# A nanobody against a peptidylprolyl isomerase

The surface this nanobody covered, on a eukaryotic peptidylprolyl isomerase, combined exposed hydrophobic side chains, scattered charges and strand backbone open to hydrogen bonding. Every structure and outcome here was computed: effects came from comparing predicted interfaces, and nothing was measured.

Target sequence: PQAGDLIKLKYKAYLPSGQMFDSSEGPGRKPIAAKFKKQPILNPGVEEALATMKEGGKRVIQVPPAMAYGEKGIKIETKDGGSEYLVPPNAKLQYELELLSV

Starting nanobody: QVQLQESGGGLVQAGGSLRLSCAASAAISGFYLMGWYRQAPGKERAAAAAALGGGSVYAADSVKGRFTISRDNAKNTVYLQMNSLKPEDTAVYYCAAGRYGDDGLEYWGQGTQVTVSS

Numbering runs sequentially along each chain, without an antibody scheme. At the start, the binder's Y32, L33 and L52 gathered around target Y69, while Y100 in CDR3 lay against target P40, P44 and E47. The framework paired with the target strand at K75 and E77. Each round made substitutions in the binder and was compared with the current lead.

## The loops around target Y69 and P40

Round 1, Y32R/L52R/Y100F, was predicted to weaken binding greatly. The model could not place the variant reliably, so its contacts were unknown. Y32 in CDR1 and L52 in CDR2 had both rested on target Y69, and two charged arginines may have been poor replacements beside that ring.

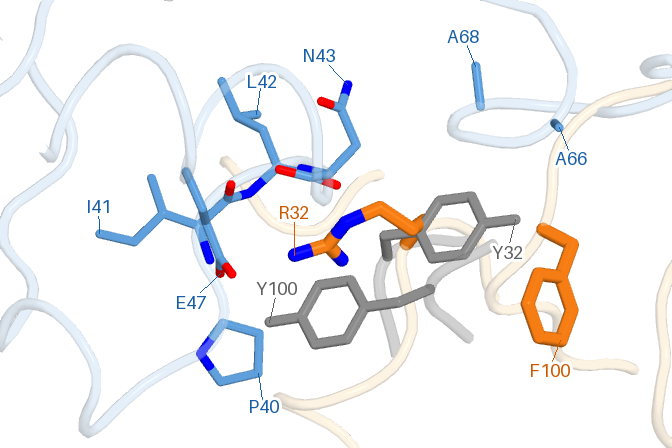
Y100F and Y32R, overlaid on the earlier pose near target P40, E47 and A68, with old side chains gray, new ones orange and target residues blue. The close-ups each come from a single predicted structure, whose polar contacts are dashed; the discussion ignores those that don't recur across predictions.

Round 2, G30Y/G53K, ranked about the same. In CDR1, Y30 only grazed target P40, while K53 in CDR2 settled against it. The binder's Y32 gained contact with that proline as Y100 lost it, suggesting an exchange with little net benefit.

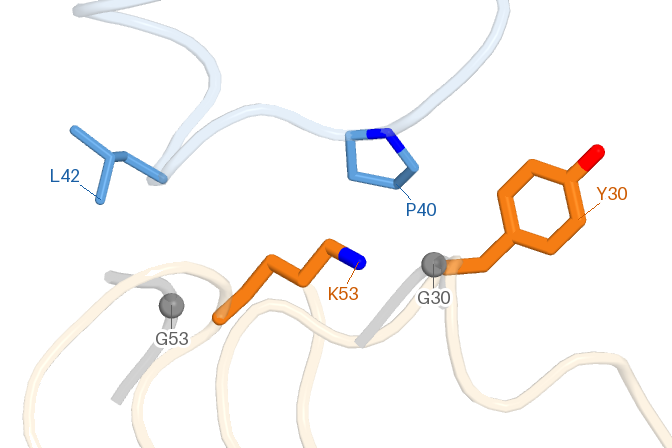
G53K and G30Y beside target P40 and L42.

Round 3, L52Q/G53N/L105Y, was predicted to be harmless. Q52 kept the leucine's contact with target Y69 and added hydrogen bonds to it and D22, so a neutral polar side chain could apparently serve here. N53 made a backbone hydrogen bond with target L42, but Y100 lost some packing. In CDR3, Y105 skimmed target K72, as the leucine had.

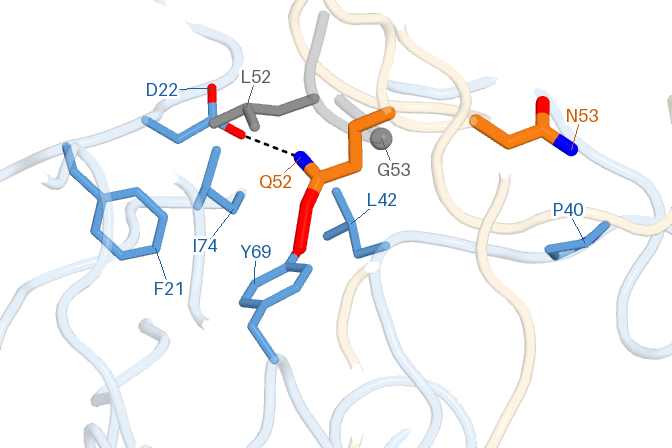
L52Q and G53N near target D22, P40, L42 and Y69.

Round 4, Y100F/L105T, left predicted binding essentially unchanged. Lacking a hydroxyl, F100 gave up the hydrogen bond to target E47 and lay against L42, N43 and P44, while T105 had no lasting contact. That hydroxyl seemed dispensable, which pointed to the arginines as the likelier trouble in round 1.

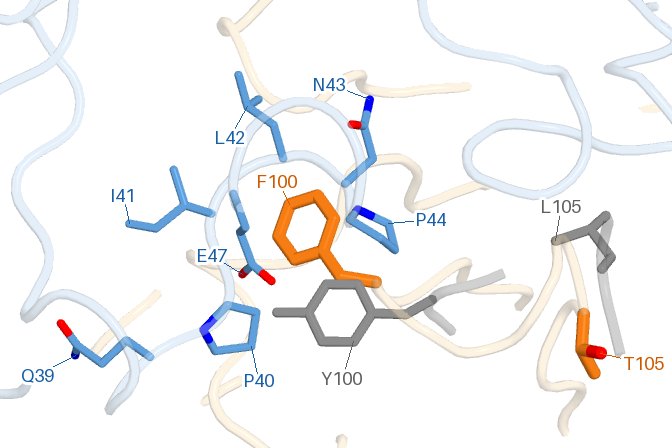
Y100F and L105T with target L42, N43, P44 and E47.

Round 5, Y32L/L52S/S56L, was less likely to bind, by the model. No dependable pose emerged. The substitutions shrank two side chains touching target Y69 and removed the CDR2 hydroxyl that had bonded to target R29; any of these could have mattered.

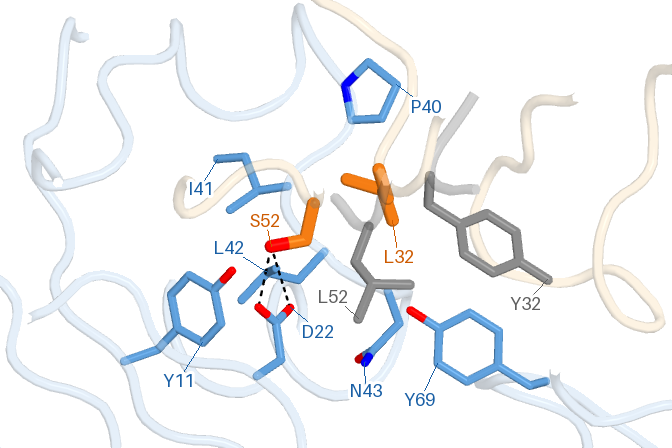
Y32L and L52S near target D22, L42 and Y69.

Round 6, Y32L/L52R/S56N, ranked worse. Its placement was again uncertain. Asparagine kept position 56 polar, yet the variant fared poorly, adding to the suspicion that changing 32 and 52 together disturbed the fit around target Y69.

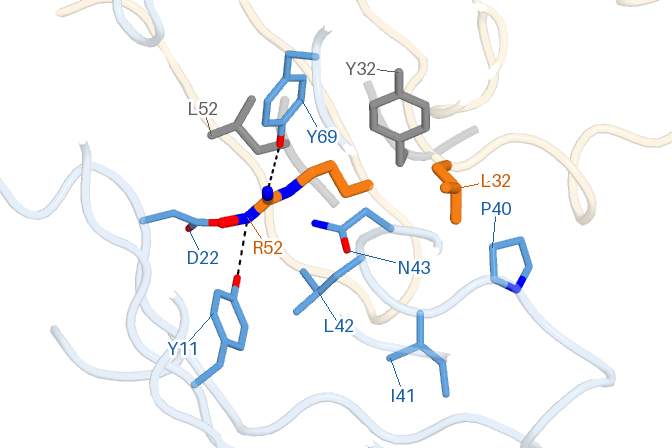
Y32L and L52R near target D22, L42 and Y69.

Round 7, S29F/L52K, was predicted to be harmful. It too lacked a trustworthy pose. S29 in CDR1 had only brushed target P40, so a charge replacing L52 against target Y69 seemed the more plausible cause.

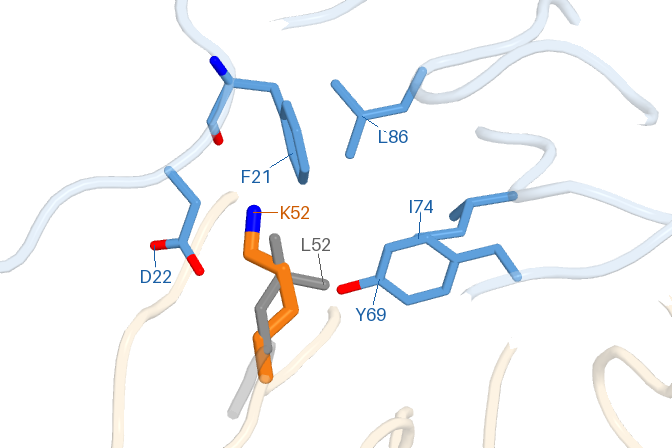
L52K, overlaid on the earlier pose, among target F21, D22, Y69, I74 and L86.

## From target L86 across to the Q39 loop

Round 8, G30P/Y58R/G101N, ranked level with the current lead. In CDR2, R58 reproduced the tyrosine's hydrogen bond to the backbone of target F21 and its packing against L86, so a ring seemed unnecessary. P30 and N101 made only glancing contacts. The pose shifted, with the binder's S29 gaining a hold on target P40 as Y100 lost one.

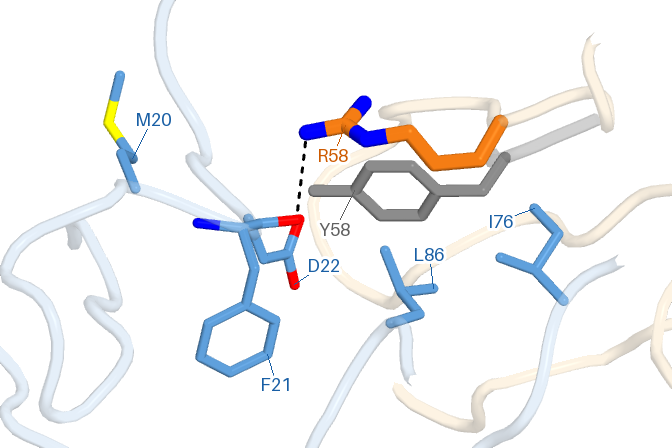
Y58R beside target F21, D22 and L86.

Round 9, S29F/V57L/A59S, made no clear difference to predicted binding. F29 leaned on target Q39, the backbone of L57 bonded to target R29, and S59 lost the alanine's faint touch on target I76. The tolerance of F29 here strengthened the case against L52K in round 7.

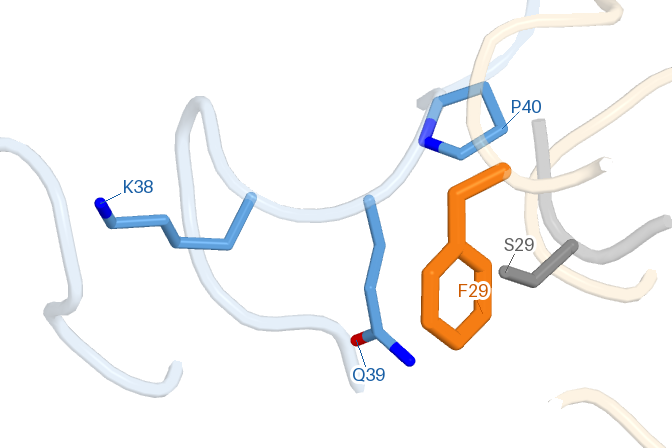
S29F next to target K38, Q39 and P40.

Round 10, G54P/Y58V/L105Y, was predicted to strengthen binding. Where glycine had made little contact, P54 met target P40 and may have stiffened CDR2. V58 gave up the hydrogen bond to target F21 but fitted against D22 and L86, while Y105 just reached target I74. L105Y had appeared in neutral round 3, hinting that the CDR2 changes mattered more, though neither was isolated. This variant became the current lead.

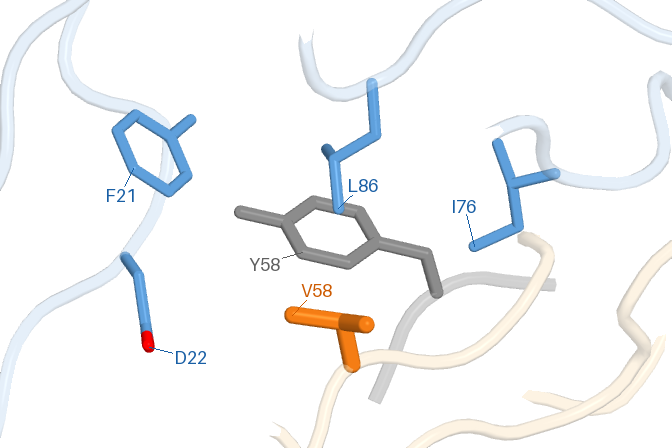
Y58V among target F21, D22, I76 and L86.

Round 11, P54W/V57D, ranked about even with that lead. The tryptophan spread onto target A34 and Q39, with hydrogen bonds to Q39 and the P40 backbone, and the backbone of D57 bonded to target R29. CDR3 meanwhile lost hydrogen bonds to target A68 and E71, perhaps cancelling the gain. Neither substitution was kept.

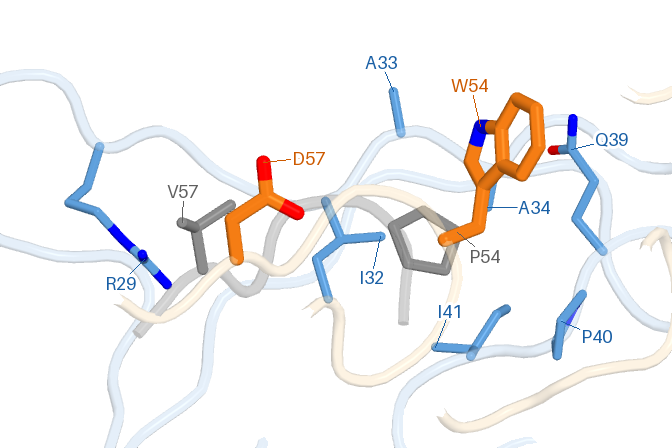
P54W and V57D near target R29, A34, Q39 and P40.

## Around target D22 and I32

Round 12, I28T/G53N/A59M, was more likely to bind, by the model. Replacing a glycine that had scarcely reached target L42, N53 packed against it and hydrogen bonded to target Y11 and D22. T28 stayed clear of the target, M59 only skirted I76, and the pose shifted. N53 was the most plausible contributor, although in neutral round 3 it had not found Y11 or D22, so context apparently mattered. All three substitutions were carried forward.

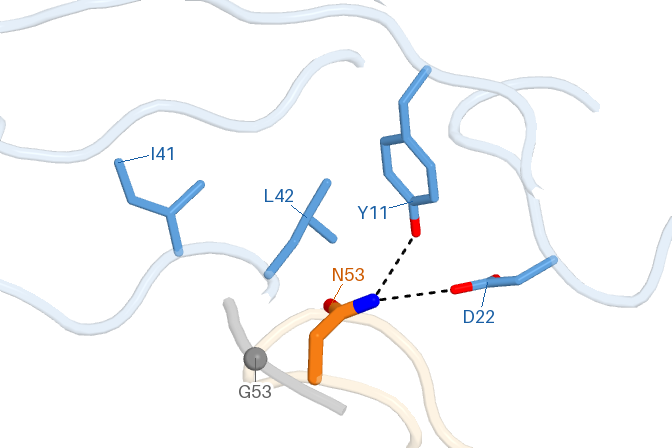
G53N with target Y11, D22, I41 and L42.

Round 13, S29L/L52I/G104K, was predicted to weaken binding. L52 had been nestled among target F21, D22, Y69 and L86; isoleucine, branching closer to the backbone, packed against D22 and I74 instead. L29 and K104 lost their predecessors' light contacts, and Y100 lost its hydrogen bond to target E47. A poorer fit at 52 or the loss of a flexible CDR3 glycine could have been responsible.

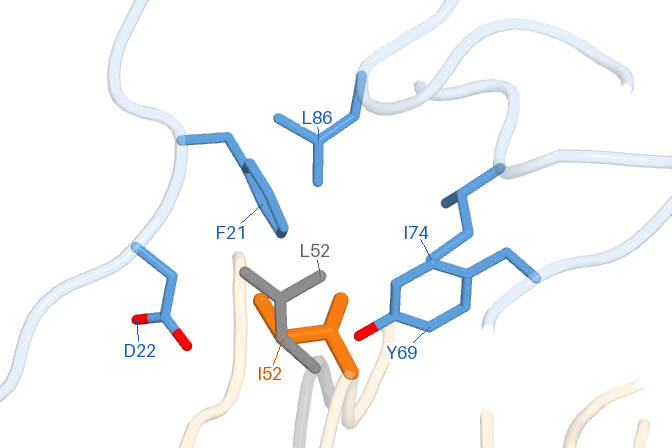
L52I among target F21, D22, Y69, I74 and L86.

Round 14, Y32V/G55I, was predicted to be helpful. V32 preserved the tyrosine's packing against target P40, while I55 reached target I32, adding a hydrophobic contact where glycine had offered almost none. Unlike the earlier variants that changed 32, this one kept L52 and had a remodelled CDR2, so the benefit could not be assigned to valine. It took over as the current lead.

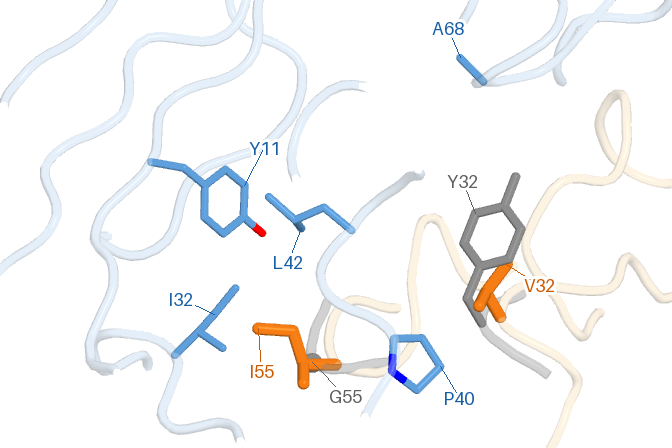
Y32V and G55I near target I32, P40 and L42.

Round 15, I55F/S56R/M59A, ranked better. The larger F55 covered target I41 as well as I32. S56 had hydrogen bonded to target D22 and R29; R56 formed a salt bridge with D22 and lay along R29, despite their like charges. Position 59 returned to alanine, still at the fringe of target I76. Broader hydrophobic cover and the salt bridge were both plausible gains, and the set was retained.

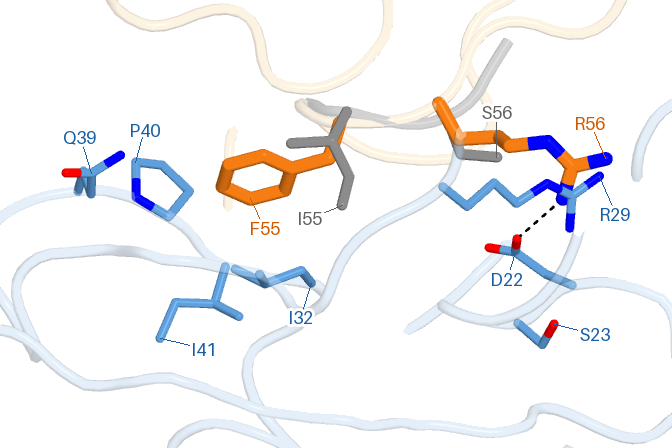
I55F and S56R beside target D22, R29, I32 and I41.

## CDR2 and the backbone at target A68 and G70

Round 16, P54L/D103G/G104T, was predicted to be very harmful. In CDR3, D103 had hydrogen bonded to the backbone of target G70, and G104 backbone to backbone with A68. Both bonds vanished, with T104 lying against target K72 instead. L54 kept target P40 but lost I41, and the binder's N53 and F55 lost their contacts with target Y11 and I41, respectively. Both loops seemed to have loosened, so no single substitution could be blamed.

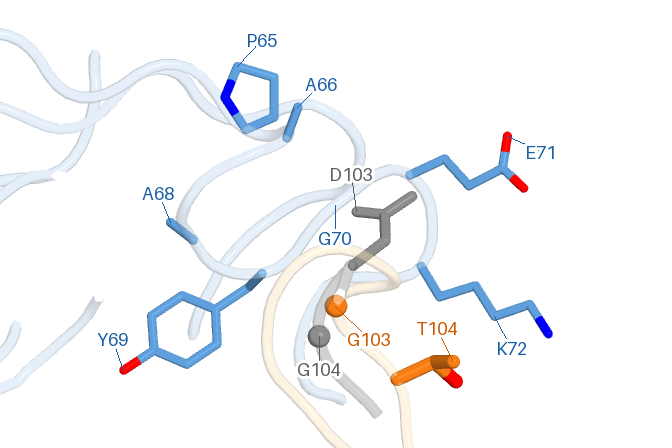
D103G and G104T along target A68, Y69, G70 and K72.

## What the target wants from a binder

The best design came from round 15. It ranked far better than the start, had a confidently predicted interface, and carried I28T/Y32V/G53N/G54P/G55F/S56R/Y58V/L105Y.

Final nanobody: QVQLQESGGGLVQAGGSLRLSCAASAATSGFVLMGWYRQAPGKERAAAAAALNPFRVVAADSVKGRFTISRDNAKNTVYLQMNSLKPEDTAVYYCAAGRYGDDGYEYWGQGTQVTVSS

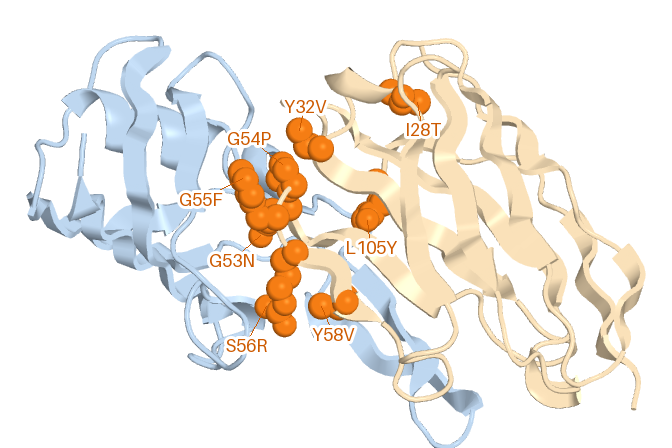
The whole final complex, with the target pale blue, the binder pale orange and side chains that differ from the start as orange spheres.

The predictions favored a CDR2 that filled the surface with matching chemistry. Its nonpolar side chains were P54 against target P40 and I41, F55 over I32 and I41, and V58 against I76 and L86. Between them, N53 offered hydrogen bonds to target Y11 and D22, and R56 a positive charge for D22. Leucine suited position 52, beside target D22 and L86, though glutamine was tolerated early on.

Elsewhere, the favored binder set V32 against target P40, L33 against Y69 and an aromatic residue at 100 near P44, with D103 and G104 bonding to target backbone. Its framework, never varied, paired with the target strand through A47, while R38, E44 and D61 formed salt bridges with target E77, K75 and K79.

The predictions argued against a positive charge, serine or isoleucine at 52, arginine or leucine at 32, and replacing G104, although each was tried only alongside other substitutions. Extra bulk at the CDR1 edge, at positions 29 and 30, brought no predicted gain.